# Side-chain requirements of a nanobody modeled against a bacterial PC4-domain protein

The starting design was a 126-residue nanobody that could not be placed reliably on its target, a bacterial protein containing a transcriptional coactivator p15 (PC4) C-terminal domain.

Target sequence: MKQVAQLDVTDNKRLVLSIGEFRGAERVDLRQYVKVKDTDEYIPTPKGINFSAEWIDDFVKMVEKLKEN

Starting nanobody: EVQLVESGGGVVQPGGSLRLSCAASGFTEGDYAMYWYRQAAGIERELIASIGEFDITWYVDSVKGRFTISRDNSENTMYLQMNSLRAEDTGLYYCARREDDDVDPDVSSASDMAYWGQGTLVTVSS

The predicted pose of the binder on its target:
């Protein structure tokens, strides 16, 4: 998975947007990462969503609706 | 009953390779995150790699490009392929797992792992 964006939520938590291959298909992953105690390293957590890269344009359209409200 | 059992440790020369296994039993089926730690003599356990849902992986910088974590969910087994081994890779290697409901910790810490294996010894010496 290649990281394409991140959002720092708290000192210990990030929301990380990634893209990469899983079982021969390109996937998008949006996931919470958490800091490893006493380090500056962040590791993935089970809190996230993962979907096919073929839906990226549709996902963008869905997110854009937040700006219309 | 919940168990994690590591295997595959041994003695290798610098530049060599080893493949570690962590067999898990007694867990509910699923793609729960699993972790590799290592412990050199006189040092606290260090998290070196993790694998979670969709085979999303993480590696500490000192092993990136040399170690590869993977798993076979049909056999409930996690693997660590270790290539280009160095003397500083010597230590006890442990697999670990959180409780199934521990999905949102404030930090990741070894003290938060609910389950540990017994460890498998890796010695890299010329």

All structures described here, and all gains, losses and ties, were computed rather than measured. Each variant was built on the running best and compared with it. Residues are numbered sequentially along each chain, without an antibody numbering scheme.

## 1. D104S

Modeling suggested that D104S, in CDR3, loosened binding relative to the starting design. Neither nanobody had a dependable position on the target, so the decline could not be traced to a contact. The starting design remained the running best.

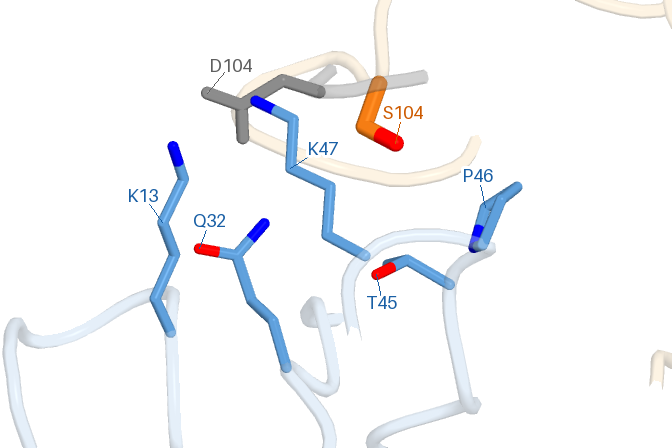
D104S is shown with the old side chain in gray, the new one in orange, and target residues, including Lys13, Gln32 and Lys47, in blue. Dashes in these pictures mark polar contacts in a single prediction; only those that persist from model to model count as bonds in the text.

## 2. W58D+D106N

Variant W58D+D106N was predicted to be a poorer binder than the starting design. It replaced an aromatic ring in CDR2 with an acid and removed a charge from CDR3. Placement was again uncertain, and the two effects could not be separated. Neither mutation was kept.

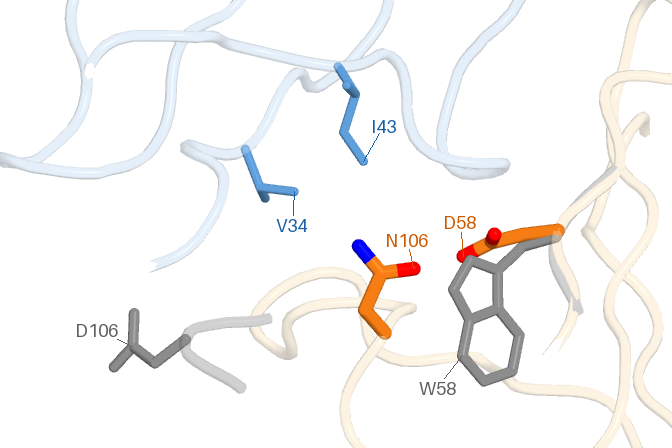
W58D+D106N is shown near target Val34 and Ile43, with the old binder laid onto the new pose.

## 3. G52I

The predicted affinity conferred by G52I exceeded that of the starting design. The nanobody now adopted a well-defined pose, in which Ile52 of CDR2 lay against target Arg31, Pro44 and Thr45. Glycine had offered no side chain, whereas isoleucine probably supplied a nonpolar surface suited to the proline ring and the aliphatic stem of the arginine. This variant became the running best.

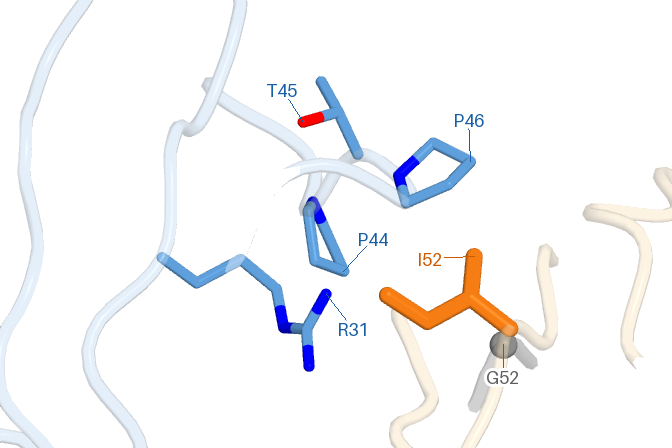
G52I is shown with target Arg31, Pro44, Thr45 and Pro46.

## 4. F54N

According to the model, F54N greatly weakened binding compared with the running best. In CDR2, Phe54 had rested on Phe22 and Asn50 in the target's strands; with asparagine, the complex no longer had a trustworthy arrangement. A small polar amide presumably could not replace the contact between two aromatic rings. The binder kept Phe54.

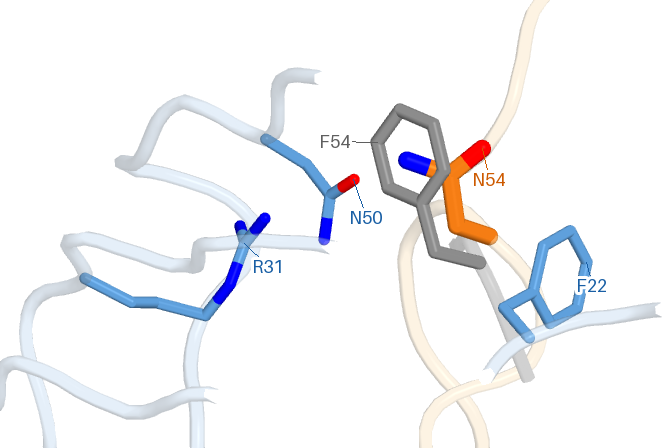
F54N is shown with target Phe22, Arg31 and Asn50.

## 5. I52W

Variant I52W behaved computationally as a severely compromised binder. Isoleucine had fitted against target Arg31, Pro44 and Thr45, but tryptophan left the pose unresolved. Since glycine was also inferior, the site appeared to suit an intermediate size, with the indole probably too bulky. Ile52 stayed in the running best.

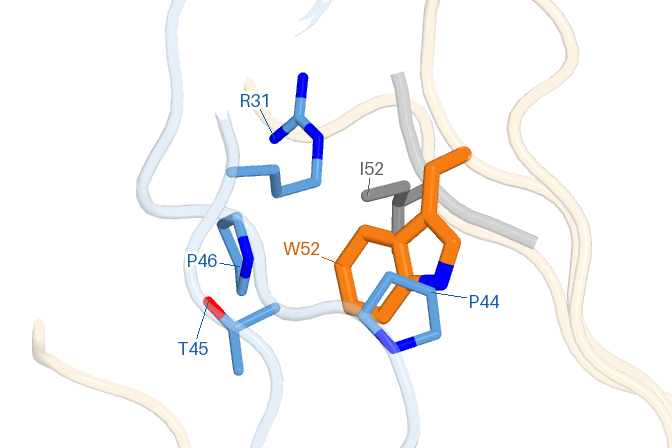
I52W is shown beside target Arg31, Pro44, Thr45 and Pro46.

## 6. I56Y

The affinity computed for I56Y fell far below that of the running best. Ile56 of CDR2 had shared target Arg31 and Pro44 with the binder's Ile52, and no reliable placement survived its replacement. The longer, rigid tyrosine may have crowded this patch. The mutation was discarded.

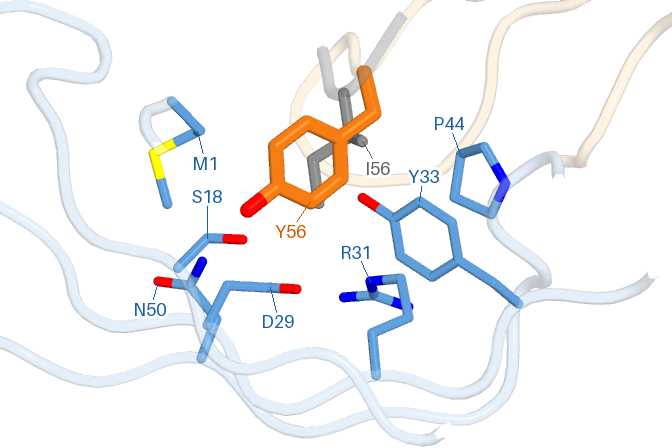
I56Y is shown among target residues including Met1, Asp29, Arg31 and Pro44.

## 7. S108L

The modeled complex suggested that S108L tightened binding greatly over the running best. At this CDR3 position, serine and leucine both formed backbone-to-backbone hydrogen bonds with target Lys35 and Lys37, and both touched target Ile43. Leucine plausibly buried more nonpolar surface there, although the unchanged partners did not by themselves explain so large a gain.

Elsewhere, binder Leu47, Ile56 and Asp101 gained contacts with target Val36, Met1 and Pro46, respectively, while binder Asp106 lost a salt bridge to target Lys13. S108L was carried forward alongside G52I.

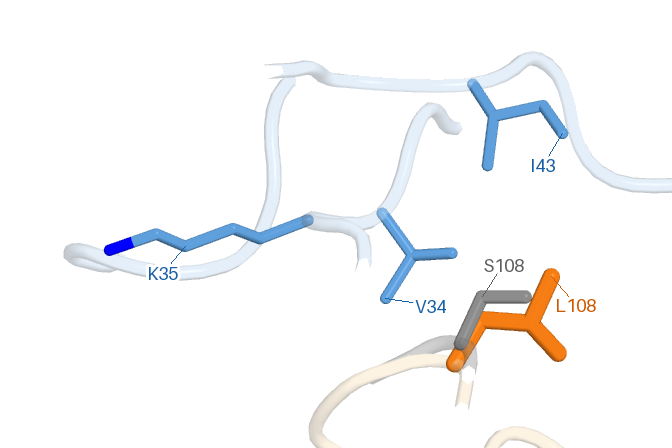
S108L is shown with target Val34, Lys35 and Ile43.

## 8. F54G

Variant F54G was modeled as a weaker binder than the new running best. Removing the ring abolished its packing against target Phe22 and Asn50, and glycine found no lasting partner. Binder Ile52 also shifted from target Arg31 toward Thr45 and Pro46. As with asparagine, the loss of aromatic surface was the likely cause, and the mutation was dropped.

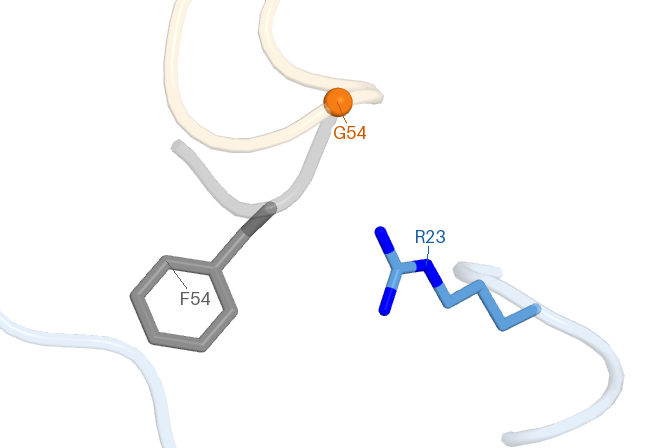
F54G is shown near target Arg23, with the old binder superimposed on the new pose.

## 9. W58F+D104T

The expected affinity of W58F+D104T roughly equaled that of the running best. Binder Phe58 preserved the tryptophan's contacts with target Glu41, Ile43 and Pro44 and added Tyr42, suggesting that a smaller aromatic ring could cover this stretch. Binder Asp104 had formed salt bridges with target Lys13 and Lys47 and a hydrogen bond with Gln32; threonine only grazed these residues, along with Val34 and Thr45. The mutations may each have been neutral or may have offset one another. Neither was adopted.

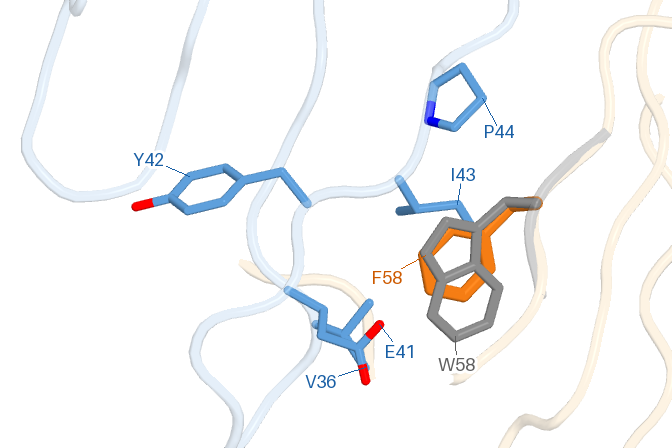
W58F is shown with target Val36 and the stretch from Glu41 to Pro44.

## 10. E53W+F54Q

Modeling indicated that E53W+F54Q loosened binding relative to the running best. Binder Glu53 had formed a salt bridge with target Arg31, whereas tryptophan made no persistent contact. Binder Gln54 merely brushed target Phe22 and Arg23, and binder Ile52 again left target Arg31 for Thr45 and Pro46. An ion pair and an aromatic contact thus disappeared together, and either loss could have contributed. The pair was rejected.

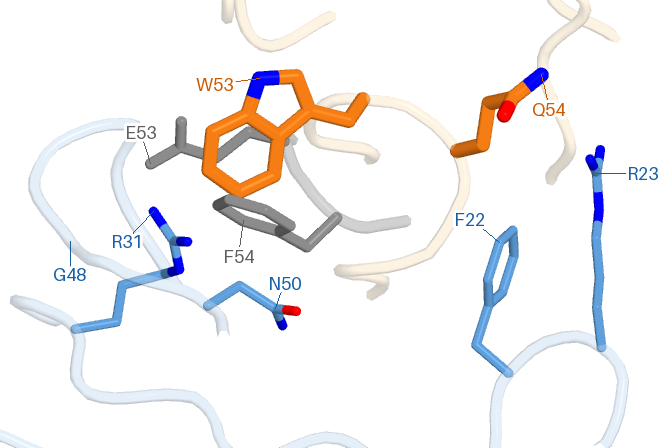
E53W+F54Q is shown near target Phe22, Arg23, Arg31 and Asn50, with the old binder laid onto the new pose.

## 11. D104G

Variant D104G behaved in the calculations as an impaired binder. Glycine gave up the aspartate's salt bridges and hydrogen bond, retaining only glancing contact with target Lys13 and Lys47. Binder Ile56 lost its contact with target Met1, while binder Ile52 gained one with target Pro46. With serine also unfavorable earlier, very small residues seemed to offer too little at position 104. The running best was unchanged.

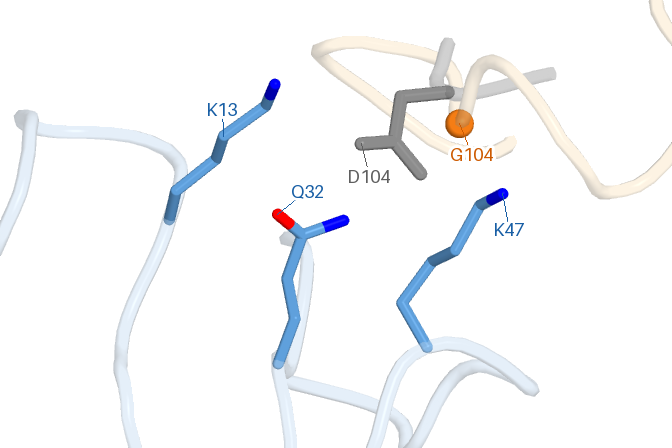
D104G is shown with target Lys13, Gln32 and Lys47.

## 12. D55I

The predicted affinity of D55I trailed that of the running best. Both side chains lay against target Phe22, but their CDR2 neighbors rearranged. Binder Glu53 lost its salt bridge to target Arg31, binder Phe54 lost target Asn50, and binder Ile52 moved from target Arg31 to Thr45 and Pro46. A new contact between binder Ile56 and target Asp29 apparently did not compensate. The aspartate, which may have helped to shape the loop, was retained.

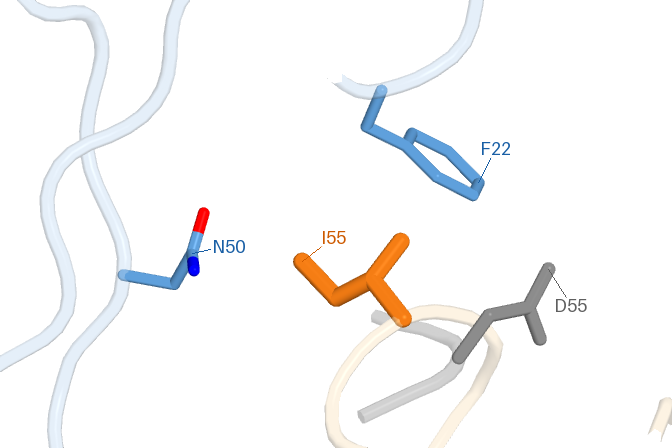
D55I is shown with target Phe22 and Asn50.

## 13. E29I+D104I

The modeled complex suggested that E29I+D104I bound more tightly than the running best. Binder Ile104 exchanged the aspartate's polar interactions for packing against target Val34, Thr45 and Lys47. Exposed salt bridges often yield little net energy because their charges must shed water, so nonpolar burial may have been worth more here. Position 29, in CDR1, had no stable target contact before or after. This made D104I the likelier contributor, although no variant isolated it. Both mutations entered the running best.

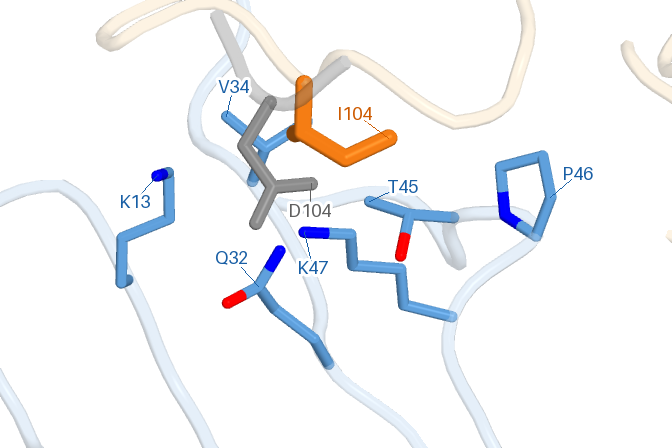
D104I is shown among target residues including Val34, Thr45 and Lys47.

## 14. D102E

Variant D102E was predicted to be about equivalent to the running best. In CDR3, Asp102 had scarcely reached target Lys47, whereas the longer glutamate formed a salt bridge and a hydrogen bond involving the backbone with that residue. The costs of desolvating and ordering two flexible side chains may have canceled the benefit. The mutation was not carried forward.

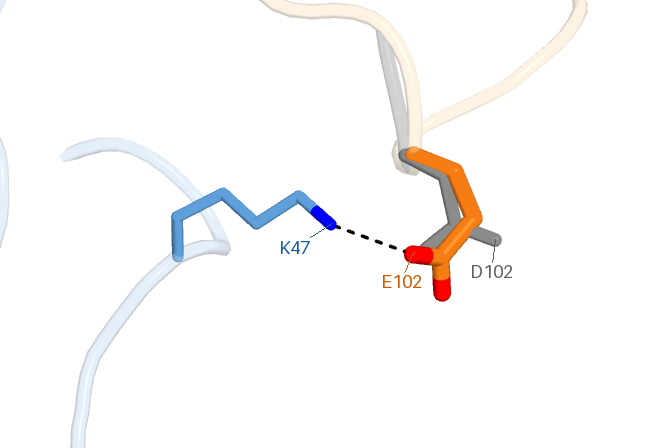
D102E is shown with target Lys47.

## 15. L108I

The computed affinity of L108I essentially matched that of the running best. Isoleucine maintained the main-chain hydrogen bonds to target Lys35 and Lys37 and touched Val34 and Val36 as well as Ile43. Binder Leu47, Asp106 and Val107 also gained packing against target Ile43, Asn12 and Lys35, respectively. These additions brought no clear advantage, suggesting that either branched hydrophobic residue sufficed. The binder kept Leu108.

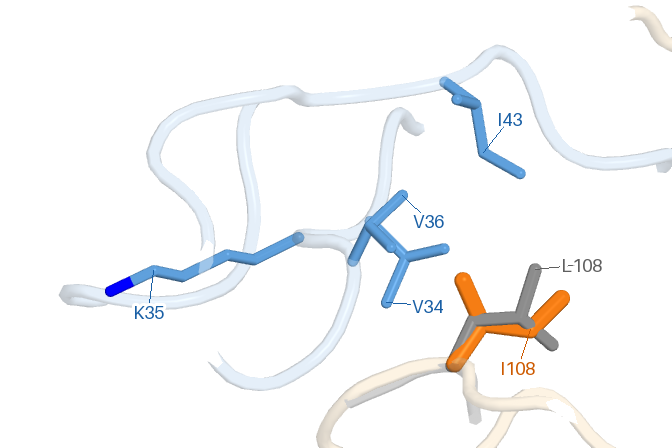
L108I is shown with target Val34, Lys35, Val36 and Ile43.

## 16. F54E+I104L

In the model, F54E+I104L loosened binding sharply relative to the running best. Binder Glu54 made only marginal contact with target Phe22 and none with Asn50. Binder Ile52 moved from target Arg31 toward Thr45 and Pro46, binder Glu53 lost its salt bridge, and binder Ile56 parted from target Met1. In CDR3, Leu104 still met target Thr45 and Lys47 but exchanged Val34 for Gln32. Earlier replacements of binder Phe54 pointed to the missing ring as a cause, though a cost from leucine could not be excluded. Neither mutation was kept.

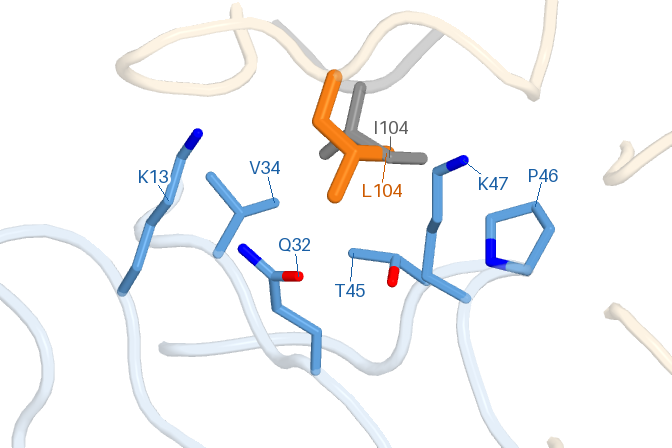
I104L is shown among target residues including Gln32, Val34, Thr45 and Lys47.

## 17. D55I+V107F

Variant D55I+V107F was computed to be a weaker binder than the running best. Phe107 in CDR3 kept the valine's contacts with target Asn12 and Lys37 and added Lys35. CDR2, however, was disturbed much as with D55I alone: binder Ile52 and Glu53 lost their interactions with target Arg31, and binder Phe54 lost target Asn50. D55I could therefore have accounted for the decline, leaving the effect of V107F itself uncertain. The pair was set aside.

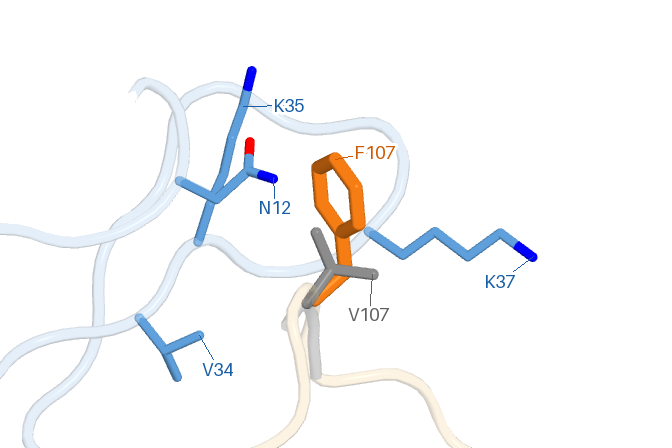
V107F is shown with target Asn12, Val34, Lys35 and Lys37.

## The final design and the target's preferences

The best design overall was E29I+G52I+D104I+S108L, from variant 13. It had a confidently modeled interface and was predicted to bind far better than the starting nanobody.

Final sequence: EVQLVESGGGVVQPGGSLRLSCAASGFTIGDYAMYWYRQAAGIERELIASIIEFDITWYVDSVKGRFTISRDNSENTMYLQMNSLRAEDTGLYYCARREDDDVIPDVLSASDMAYWGQGTLVTVSS

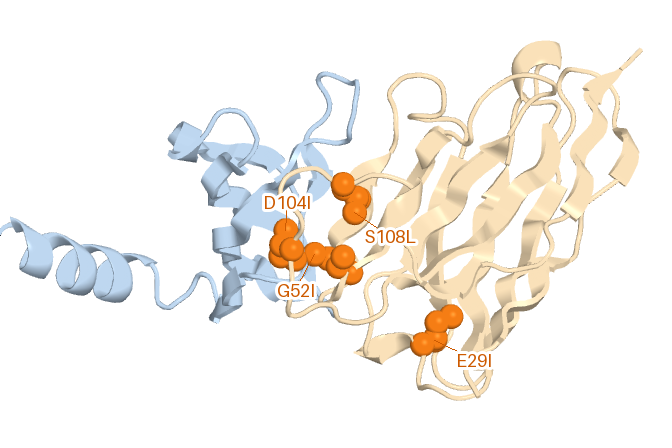
The whole final complex is shown with the target in pale blue, the binder in pale orange, and side chains that differ from the start as orange spheres.

In CDR2, the predictions favored medium-sized aliphatic side chains, Ile52 and Ile56, against target Arg31 and Pro44, and an aromatic Phe54 against target Phe22 and Asn50. The best design also retained Glu53 to pair with target Arg31, and Asp55, which appeared to support the surrounding contacts. Binder position 58 covered target Glu41, Ile43 and Pro44 with tryptophan, and phenylalanine was tolerated in a double mutant.

In CDR3, the predictions favored leucine or isoleucine at position 108, with the side chain on target Ile43 and the backbone bonded to target Lys35 and Lys37. They also favored isoleucine at position 104, against target Val34, Thr45 and Lys47, although it was tested only together with E29I.

The changes to avoid, on these predictions, were large aromatics at binder positions 52 and 56, loss of the ring at 54, isoleucine at 55, and very small residues at 52 or 104. An extra salt bridge to target Lys47 brought no evident gain. Despite the many basic residues at this site, the models favored well-fitted nonpolar side chains, with the ion pair to target Arg31 and the backbone hydrogen bonds left intact.